Engineer: The target is the bifunctional protein PyrR from a Deltaproteobacteria bacterium.

Target sequence: MTTEKQLLLGKDDLAKAMTRMAHELIEKAGKVDDLALIGIRSRGVHIARRLARKIEELTKQTPPVGIIDVTLFRDDRPRDQTSAPAVAGEISVTVENKIAVLVDDVIFRGRTIRAAMEAVERLGHSNRILLVVLIDRGSRELPIRADIIGRNVEASDTQRVNVLLEESDGIDQVVVTPWDSRNVN

Starting binder: NEYLEELIEEYEDNPAIKEFLEFLQGFNGDFYVNEENMEDVYRQIRHFSAEDLKELGKVIERIKEDFREEGYPPGTMEFFDYILRYIDYRLRRQ

Structure prediction before any mutation:
């Protein structure tokens, strides 16, 4: 029984995961020219940019990186469709006739990913959508699974999986922490 | 966290704000935007009245500014910005 913060991945572990995920993306795409990476704000953007840099290192080609910002869902009751996300993509990104690769840090219940798929459809007609996440923490509530996963983690309702990245947090690590509150719900 | 403990004392006579500040203590300073954390935040304040949401917005702006002055990273500011966006969304629906 863990009552303290647990380090799952350190800096070197994250770097190795990024390399493996980049190799998997290249393999699934066949051609880097076919890829458009779309980072889901917040930390998915940083992961997408790291993946693009790694792909460039491996192939000498850099896939474009776009950004989307999705509205997080309010609660676990049926959703009003009018609360669907607003899309904020980078001007230089097109998904037309591309493999659109959604990138996020953690997949939980799947609601953020569902919203992101809708946002991608508004950007244009993609040939395919792939999903890449650094962490799948379980507790899915929608039939959505990532095509590429950095690490599978089983976390309970009393735990949080937090991805920290140098760009936003000043350190690269993935931690599982106890939830120190009795007041959720 | 001594900062949140001081705020909790300051808002002792405001049950809604106090309850939310106690909820924030559960993060142990790990204020990160992700699906799980934000769903918990939204669920915590789902039933707040418009009056409570307006007051909470002021408190969150204060916390955000204090953390910014203390040099907290961009990811922390973003967490509080997402809460403010949700409050604004809720108040527009009133």
């Amino acid at each position: 029984m863990t009552t303290e913060k647990q380090l799952l991945l350190g800096k070197d572990d994250l770097a190795k995961a990024m390399t493996r995920m980049a190799h998997e993306l290249i393999e699934k795409a066949g051609k880097v020219d076919d890829l458009a990476l779309i980072g889901i704000r917040s930390r998915g953007v940083h992961i997408a940019r790291r993946l693009a840099r790694k792909i460039e290192e491996l192939t000498k080609q850099t896939p474009p990186v776009g950004i989307i910002d999705v509205t997080l869902f309010r609660d676990d009751r049926p959703r009003d469709q009018t609360s669907a996300p607003a899309v904020a993509g980078e001007i230089s990104v097109t998904v037309e006739n591309k493999i659109a690769v959604l990138v996020d840090d953690v997949i939980f219940r799947g609601r953020t990913i569902r919203a992101a798929m809708e946002a991608v459809e508004r950007l244009g007609h993609s040939n395919r959508i792939l999903l890449v996440v650094l962490i799948d923490r379980g507790s899915r509530e929608l039939p959505i699974r990532a095509d590429i996963i950095g690490r599978n983690v089983e976390a309970s309702d009393t735990q949080r999986v937090n991805v920290l990245l140098e760009e936003s947090d000043g350190i690269d690590q993935v931690v599982v922490t106890p939830w120190d509150s009795r007041n959720v719900n | 966290n001594e900062y949140l403990e001081e705020l909790i004392e300051e808002y002792e006579d405001n049950p809604a704000i106090k309850e939310f500040l106690e909820f924030l203590q559960g993060f142990n300073g790990d204020f990160y935007v992700n699906e799980e954390n934000m769903e918990d935040v939204y669920r915590q304040i789902r039933h707040f009245s418009a009056e409570d949401l307006k007051e909470l917005g002021k408190v969150i702006e204060r916390i955000k500014e204090d953390f910014r002055e203390e040099g907290y990273p961009p990811g922390t500011m973003e967490f509080f910005d997402y809460i403010l966006r949700y409050i604004d969304y809720r108040l527009r629906r009133q």

Analyst: Every structure here is a computed model, and every binding outcome is a prediction rather than a measurement.

Engineer: What do the binder mutations Y42K and Y86F do in the first round?

Analyst: Predicted affinity is lower, so the starting binder remains the parent sequence. Neither helical position has a steady target contact before or after. Elsewhere, binder V33 loses its backbone hydrogen bond to target R43, but other contacts form, leaving the cause unclear.

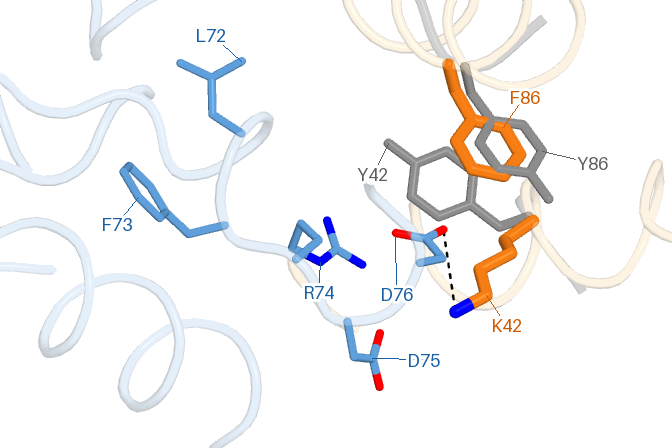
Y42K and Y86F near target L72, F73, R74, D75 and D76, with old side chains gray, new ones orange and target residues blue. Throughout, dashed lines are the polar contacts of just the one model drawn; the discussion ignores those that don't recur across predictions.

Engineer: How about R46L with E78A?

Analyst: The pair ranks lower. In the parent sequence, loop residue R46 sits near the like-charged target R77, and E78 in helix 5 hydrogen bonds to target S42. The mutant cannot be placed reliably on the target, so its contacts are unknown.

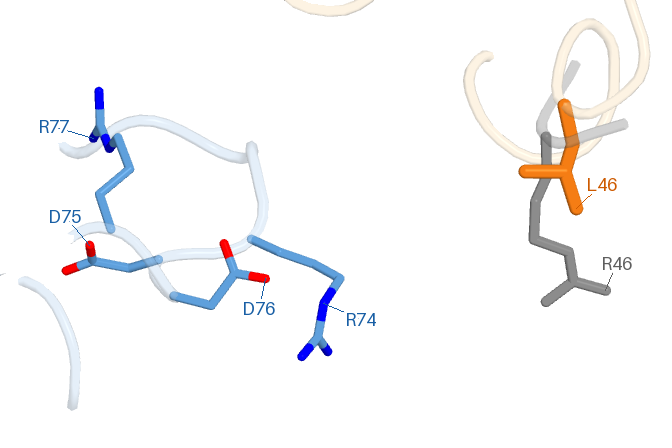
R46L beside target R74, D75, D76 and R77.

Engineer: And E78M alone?

Analyst: It is also computed to be unfavorable, again with an uncertain binding position. Both methionine and alanine remove the carboxylate that bonds to target S42, which suggests this polar contact helps seat the binder.

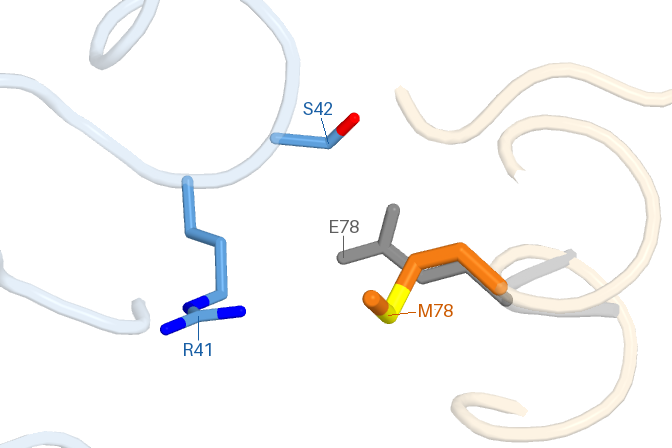
E78M with target R41 and S42.

Engineer: What happens with E36Q, in helix 3?

Analyst: Predicted binding is greatly improved, and this becomes the parent sequence. Glutamate forms salt bridges with target R137 and R160. Glutamine gives those up, but still rests against target F108 and R160, and it hydrogen bonds to R137 and the Q159 backbone. An amide can donate a hydrogen bond where a carboxylate cannot, which may explain the gain. Binder E78 also picks up a salt bridge with target R41.

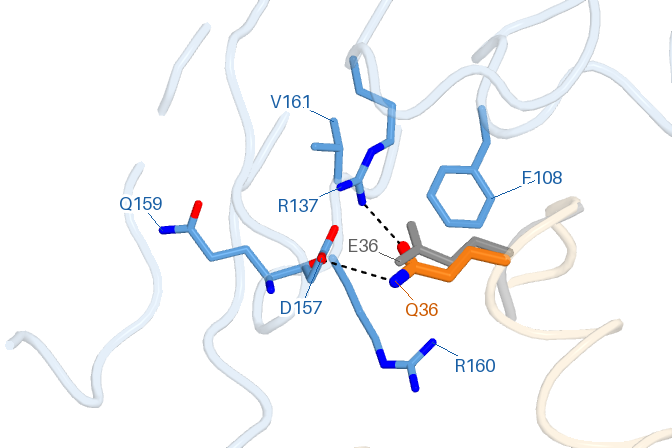
E36Q among target F108, R137, Q159 and R160.

Engineer: What about F23V, in helix 2?

Analyst: It is predicted to diminish binding sharply, so F23 stays. The phenylalanine lies against target W179, whereas valine only grazes target N183. The short, branched side chain probably cannot cover the surface that the ring reaches.

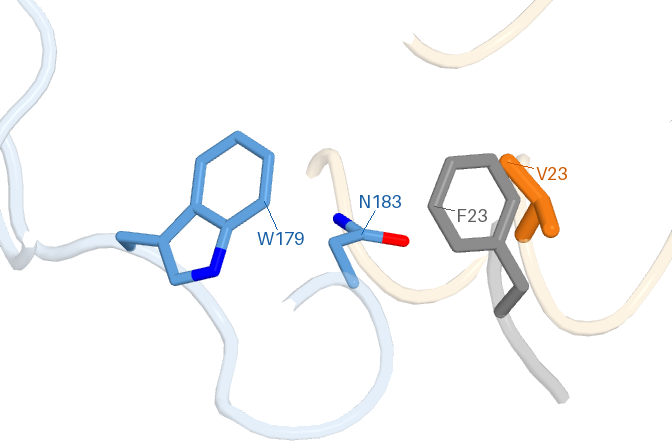
F23V near target W179 and N183.

Engineer: How does the round with G26N and D30Y go?

Analyst: Predicted affinity is lower, and neither is kept. Binder G26 in helix 2 only brushes target W179, while asparagine settles against it and hydrogen bonds to N183. At loop position 30, tyrosine trades a salt bridge with target K5 for a hydrogen bond and meets N162 and T177. However, binder Q36 loses its bond to the target Q159 backbone, and binder N34 its bond to target N162. Those losses may outweigh the local gains.

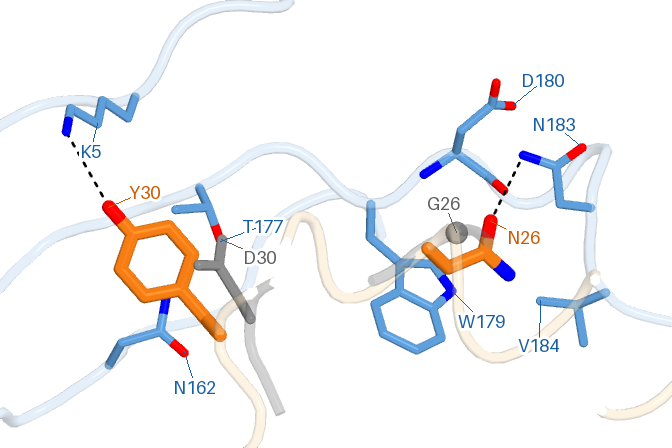
G26N and D30Y with target K5, N162, T177, W179 and N183.

Engineer: And E22N?

Analyst: Predicted binding is essentially unchanged, so the parent sequence stands. This helix 2 position goes from no steady contact to a glancing one with target N183.

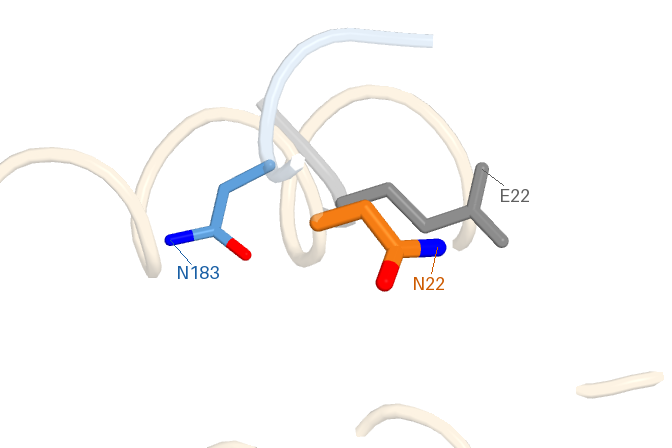
E22N beside target N183.

Engineer: What does D30Y do together with Y32V?

Analyst: This pair ranks higher, and both join E36Q in the parent sequence. Binder Y30 again replaces the salt bridge to target K5 with a hydrogen bond, but now lies across target K5, L164, V175 and T177. In the same binder loop, V32 keeps the old tyrosine's contacts with target R43 and N162 and gives up L164 and D169. The smaller residue may free the hydrophobic L164 for Y30, though neither mutation is isolated.

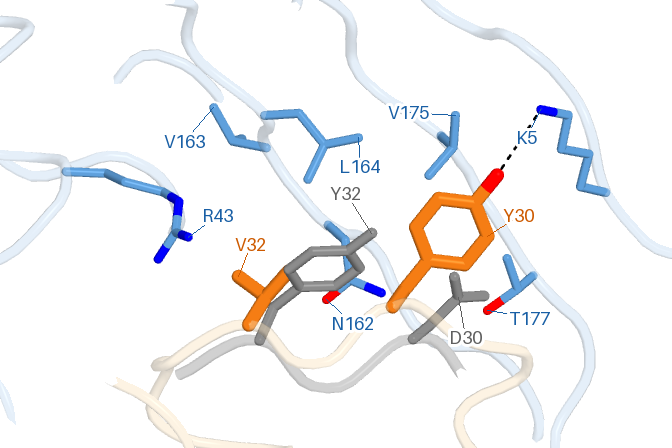
D30Y and Y32V with target K5, R43, N162, L164, V175 and T177.

Engineer: What comes of Y30Q with Y89A?

Analyst: Predicted affinity is about the same, so both tyrosines stay. Glutamine loses target K5, V175 and T177, but keeps L164 and hydrogen bonds to N162. In helix 5, alanine still contacts target F73 and D75, without the tyrosine's bond to the R74 backbone. Neither ring seems essential, although gains and losses could be cancelling.

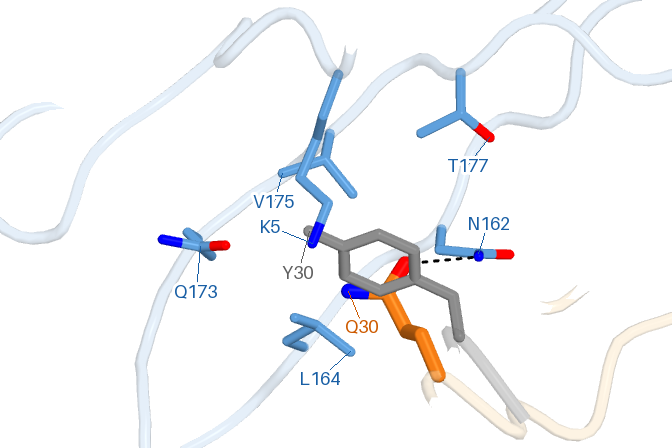
Y30Q near target K5, N162, L164, V175 and T177.

Engineer: How does E19Q fare?

Analyst: It ranks about level and is not adopted. The glutamate in helix 2 has no stable partner on the target, and glutamine merely skims target V184, so the position looks peripheral.

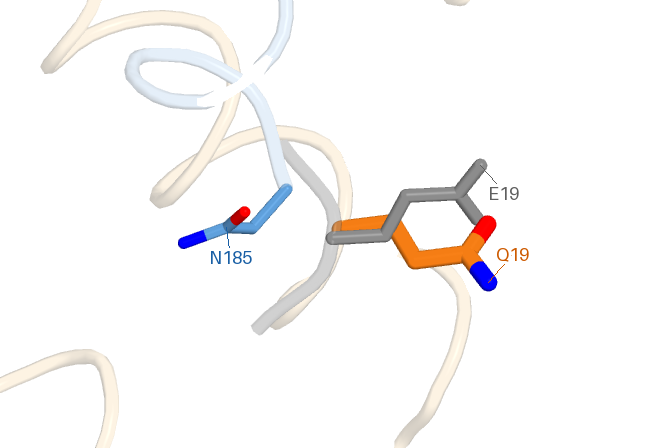
E19Q with target N185.

Engineer: And G75K with R93N, both in helix 5?

Analyst: Predicted binding is strongly reduced. Binder G75 makes a backbone-to-backbone hydrogen bond with target S168, while lysine touches S168 without that bond. Binder R93 bonds to the target D75 backbone, while asparagine holds no steady contact. Glycine may allow a close approach that lysine obstructs, and asparagine may be too short, but the effects cannot be separated.

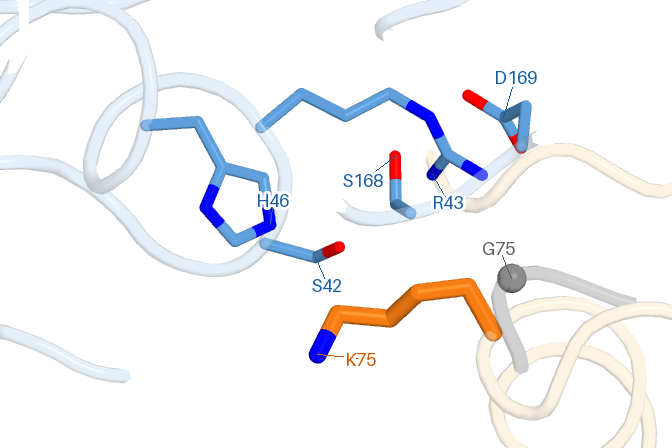
G75K among target S42, R43, H46, S168 and D169.

Engineer: What about R85N, in the same helix?

Analyst: It is computed to be neutral and is not kept. The salt bridge with target D69 disappears, and asparagine finds no lasting partner. Either that bridge adds little, or a new contact between binder Y82 and target L72 compensates.

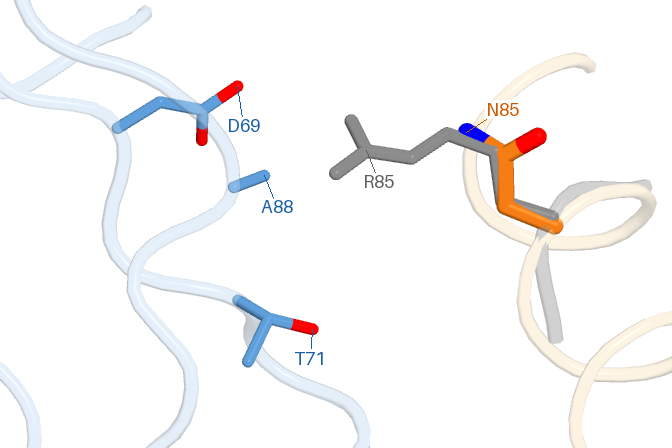
R85N near target D69, T71 and A88.

Engineer: What does the round with F23H and Q44L show?

Analyst: Predicted binding is about unchanged, and the parent sequence stays. Binder F23 now rests against target N183, while histidine meets W179. Leucine in helix 3 loses only the glutamine's faint contact with target N185. Set beside the valine result, this suggests that a flat ring suits position 23, though the parent sequence differs.

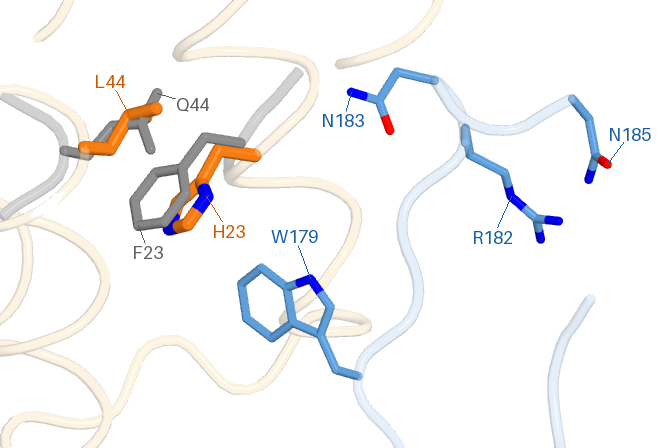
F23H and Q44L with target W179, R182, N183 and N185.

Engineer: How about Q36L?

Analyst: That mutation is computed to be unfavorable. Leucine preserves the packing against target F108 and R160, but cannot make the hydrogen bonds to R137 and the Q159 backbone. Since glutamine outranks both leucine and glutamate, its advantage probably depends on the amide's bonds, beyond simply removing a charge.

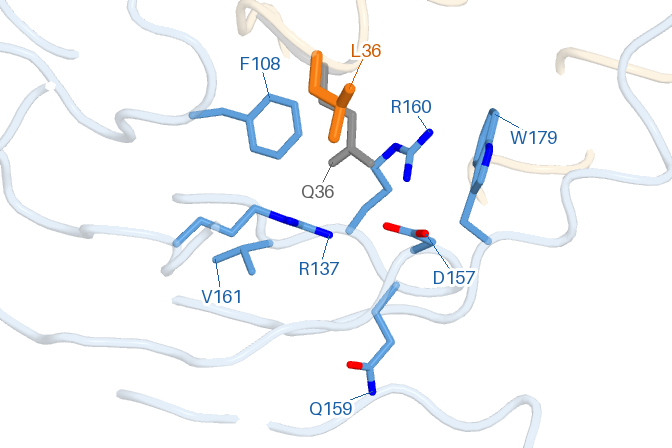
Q36L among target F108, R137, Q159 and R160.

Engineer: And R43E, in the binder's helix 3?

Analyst: Predicted affinity hardly moves, so the arginine remains. It lightly touches target T82 and N185, and glutamate only brushes target R74. Such marginal contact may be why reversing the charge matters so little.

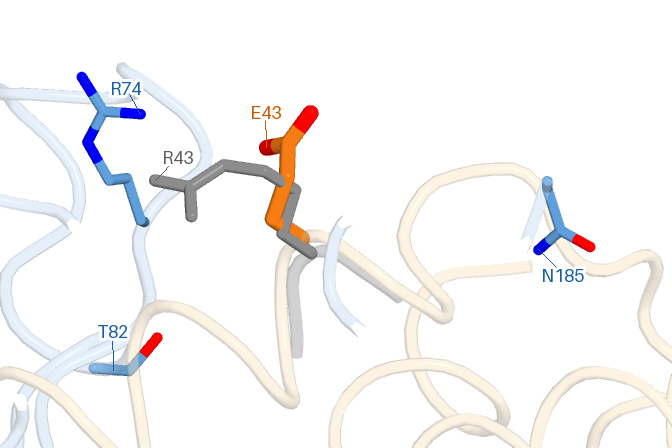
Binder R43E near target R74, T82 and N185.

Engineer: What does Y86N do?

Analyst: It ranks alongside the parent sequence and is not carried forward. The tyrosine in helix 5 leans on target F73, which asparagine scarcely reaches. That aromatic contact appears dispensable.

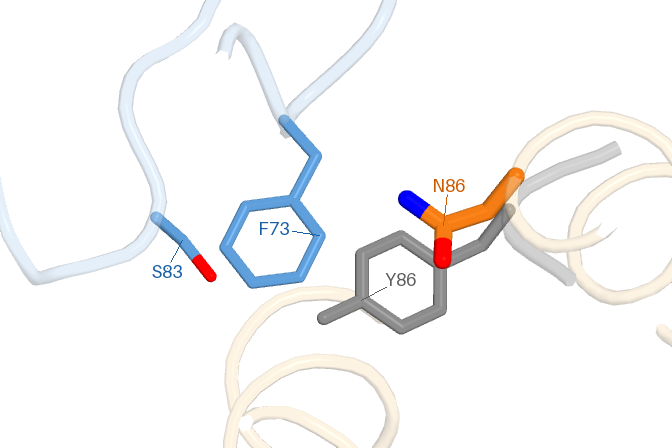
Y86N with target F73 and S83.

Engineer: And E35R, in helix 3?

Analyst: It is predicted to diminish binding. Glutamate fits against target F108, R109 and R111 and hydrogen bonds to the R111 backbone. Arginine loses that bond and makes only fleeting contacts. A long, positive side chain is probably a poor match for this arginine-rich patch.

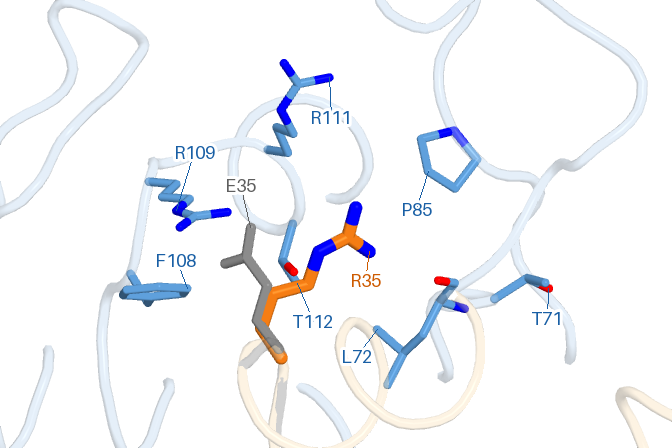
E35R among target T71, L72, F108, R109, R111 and T112.

Engineer: Which design ranks highest overall?

Analyst: The one carrying D30Y, Y32V and E36Q. Its predicted affinity is far higher than the starting binder's, and its interface is modelled with confidence.

Final binder: NEYLEELIEEYEDNPAIKEFLEFLQGFNGYFVVNEQNMEDVYRQIRHFSAEDLKELGKVIERIKEDFREEGYPPGTMEFFDYILRYIDYRLRRQ

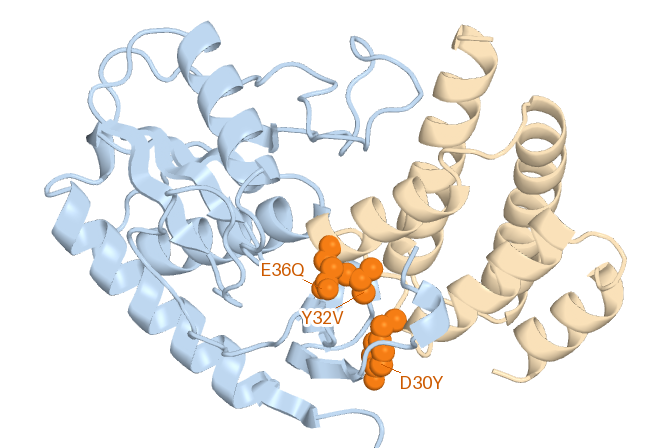
The final complex, with the target pale blue, the binder pale orange and the side chains changed by D30Y, Y32V and E36Q as orange spheres.

Engineer: So what does this target want from a binder?

Analyst: The predictions most clearly favor glutamine at binder position 36, hydrogen bonding to target R137 and the Q159 backbone. They also favor glutamate at 35 beside target R109 and R111, a ring at 23 near target W179 and N183, and Y30 paired with the smaller V32 around target N162 and L164. In helix 5, they support keeping E78 for target S42 and, judged only as a pair, G75 and R93 for their bonds to the target backbone.

Binder positions 19, 22, 43, 85 and 86 each tolerate the single mutation tried. The predictions argue against valine at 23, arginine at 35, nonpolar replacements at 36 or 78, and added contacts that come at the expense of the hydrogen bonds around Q36.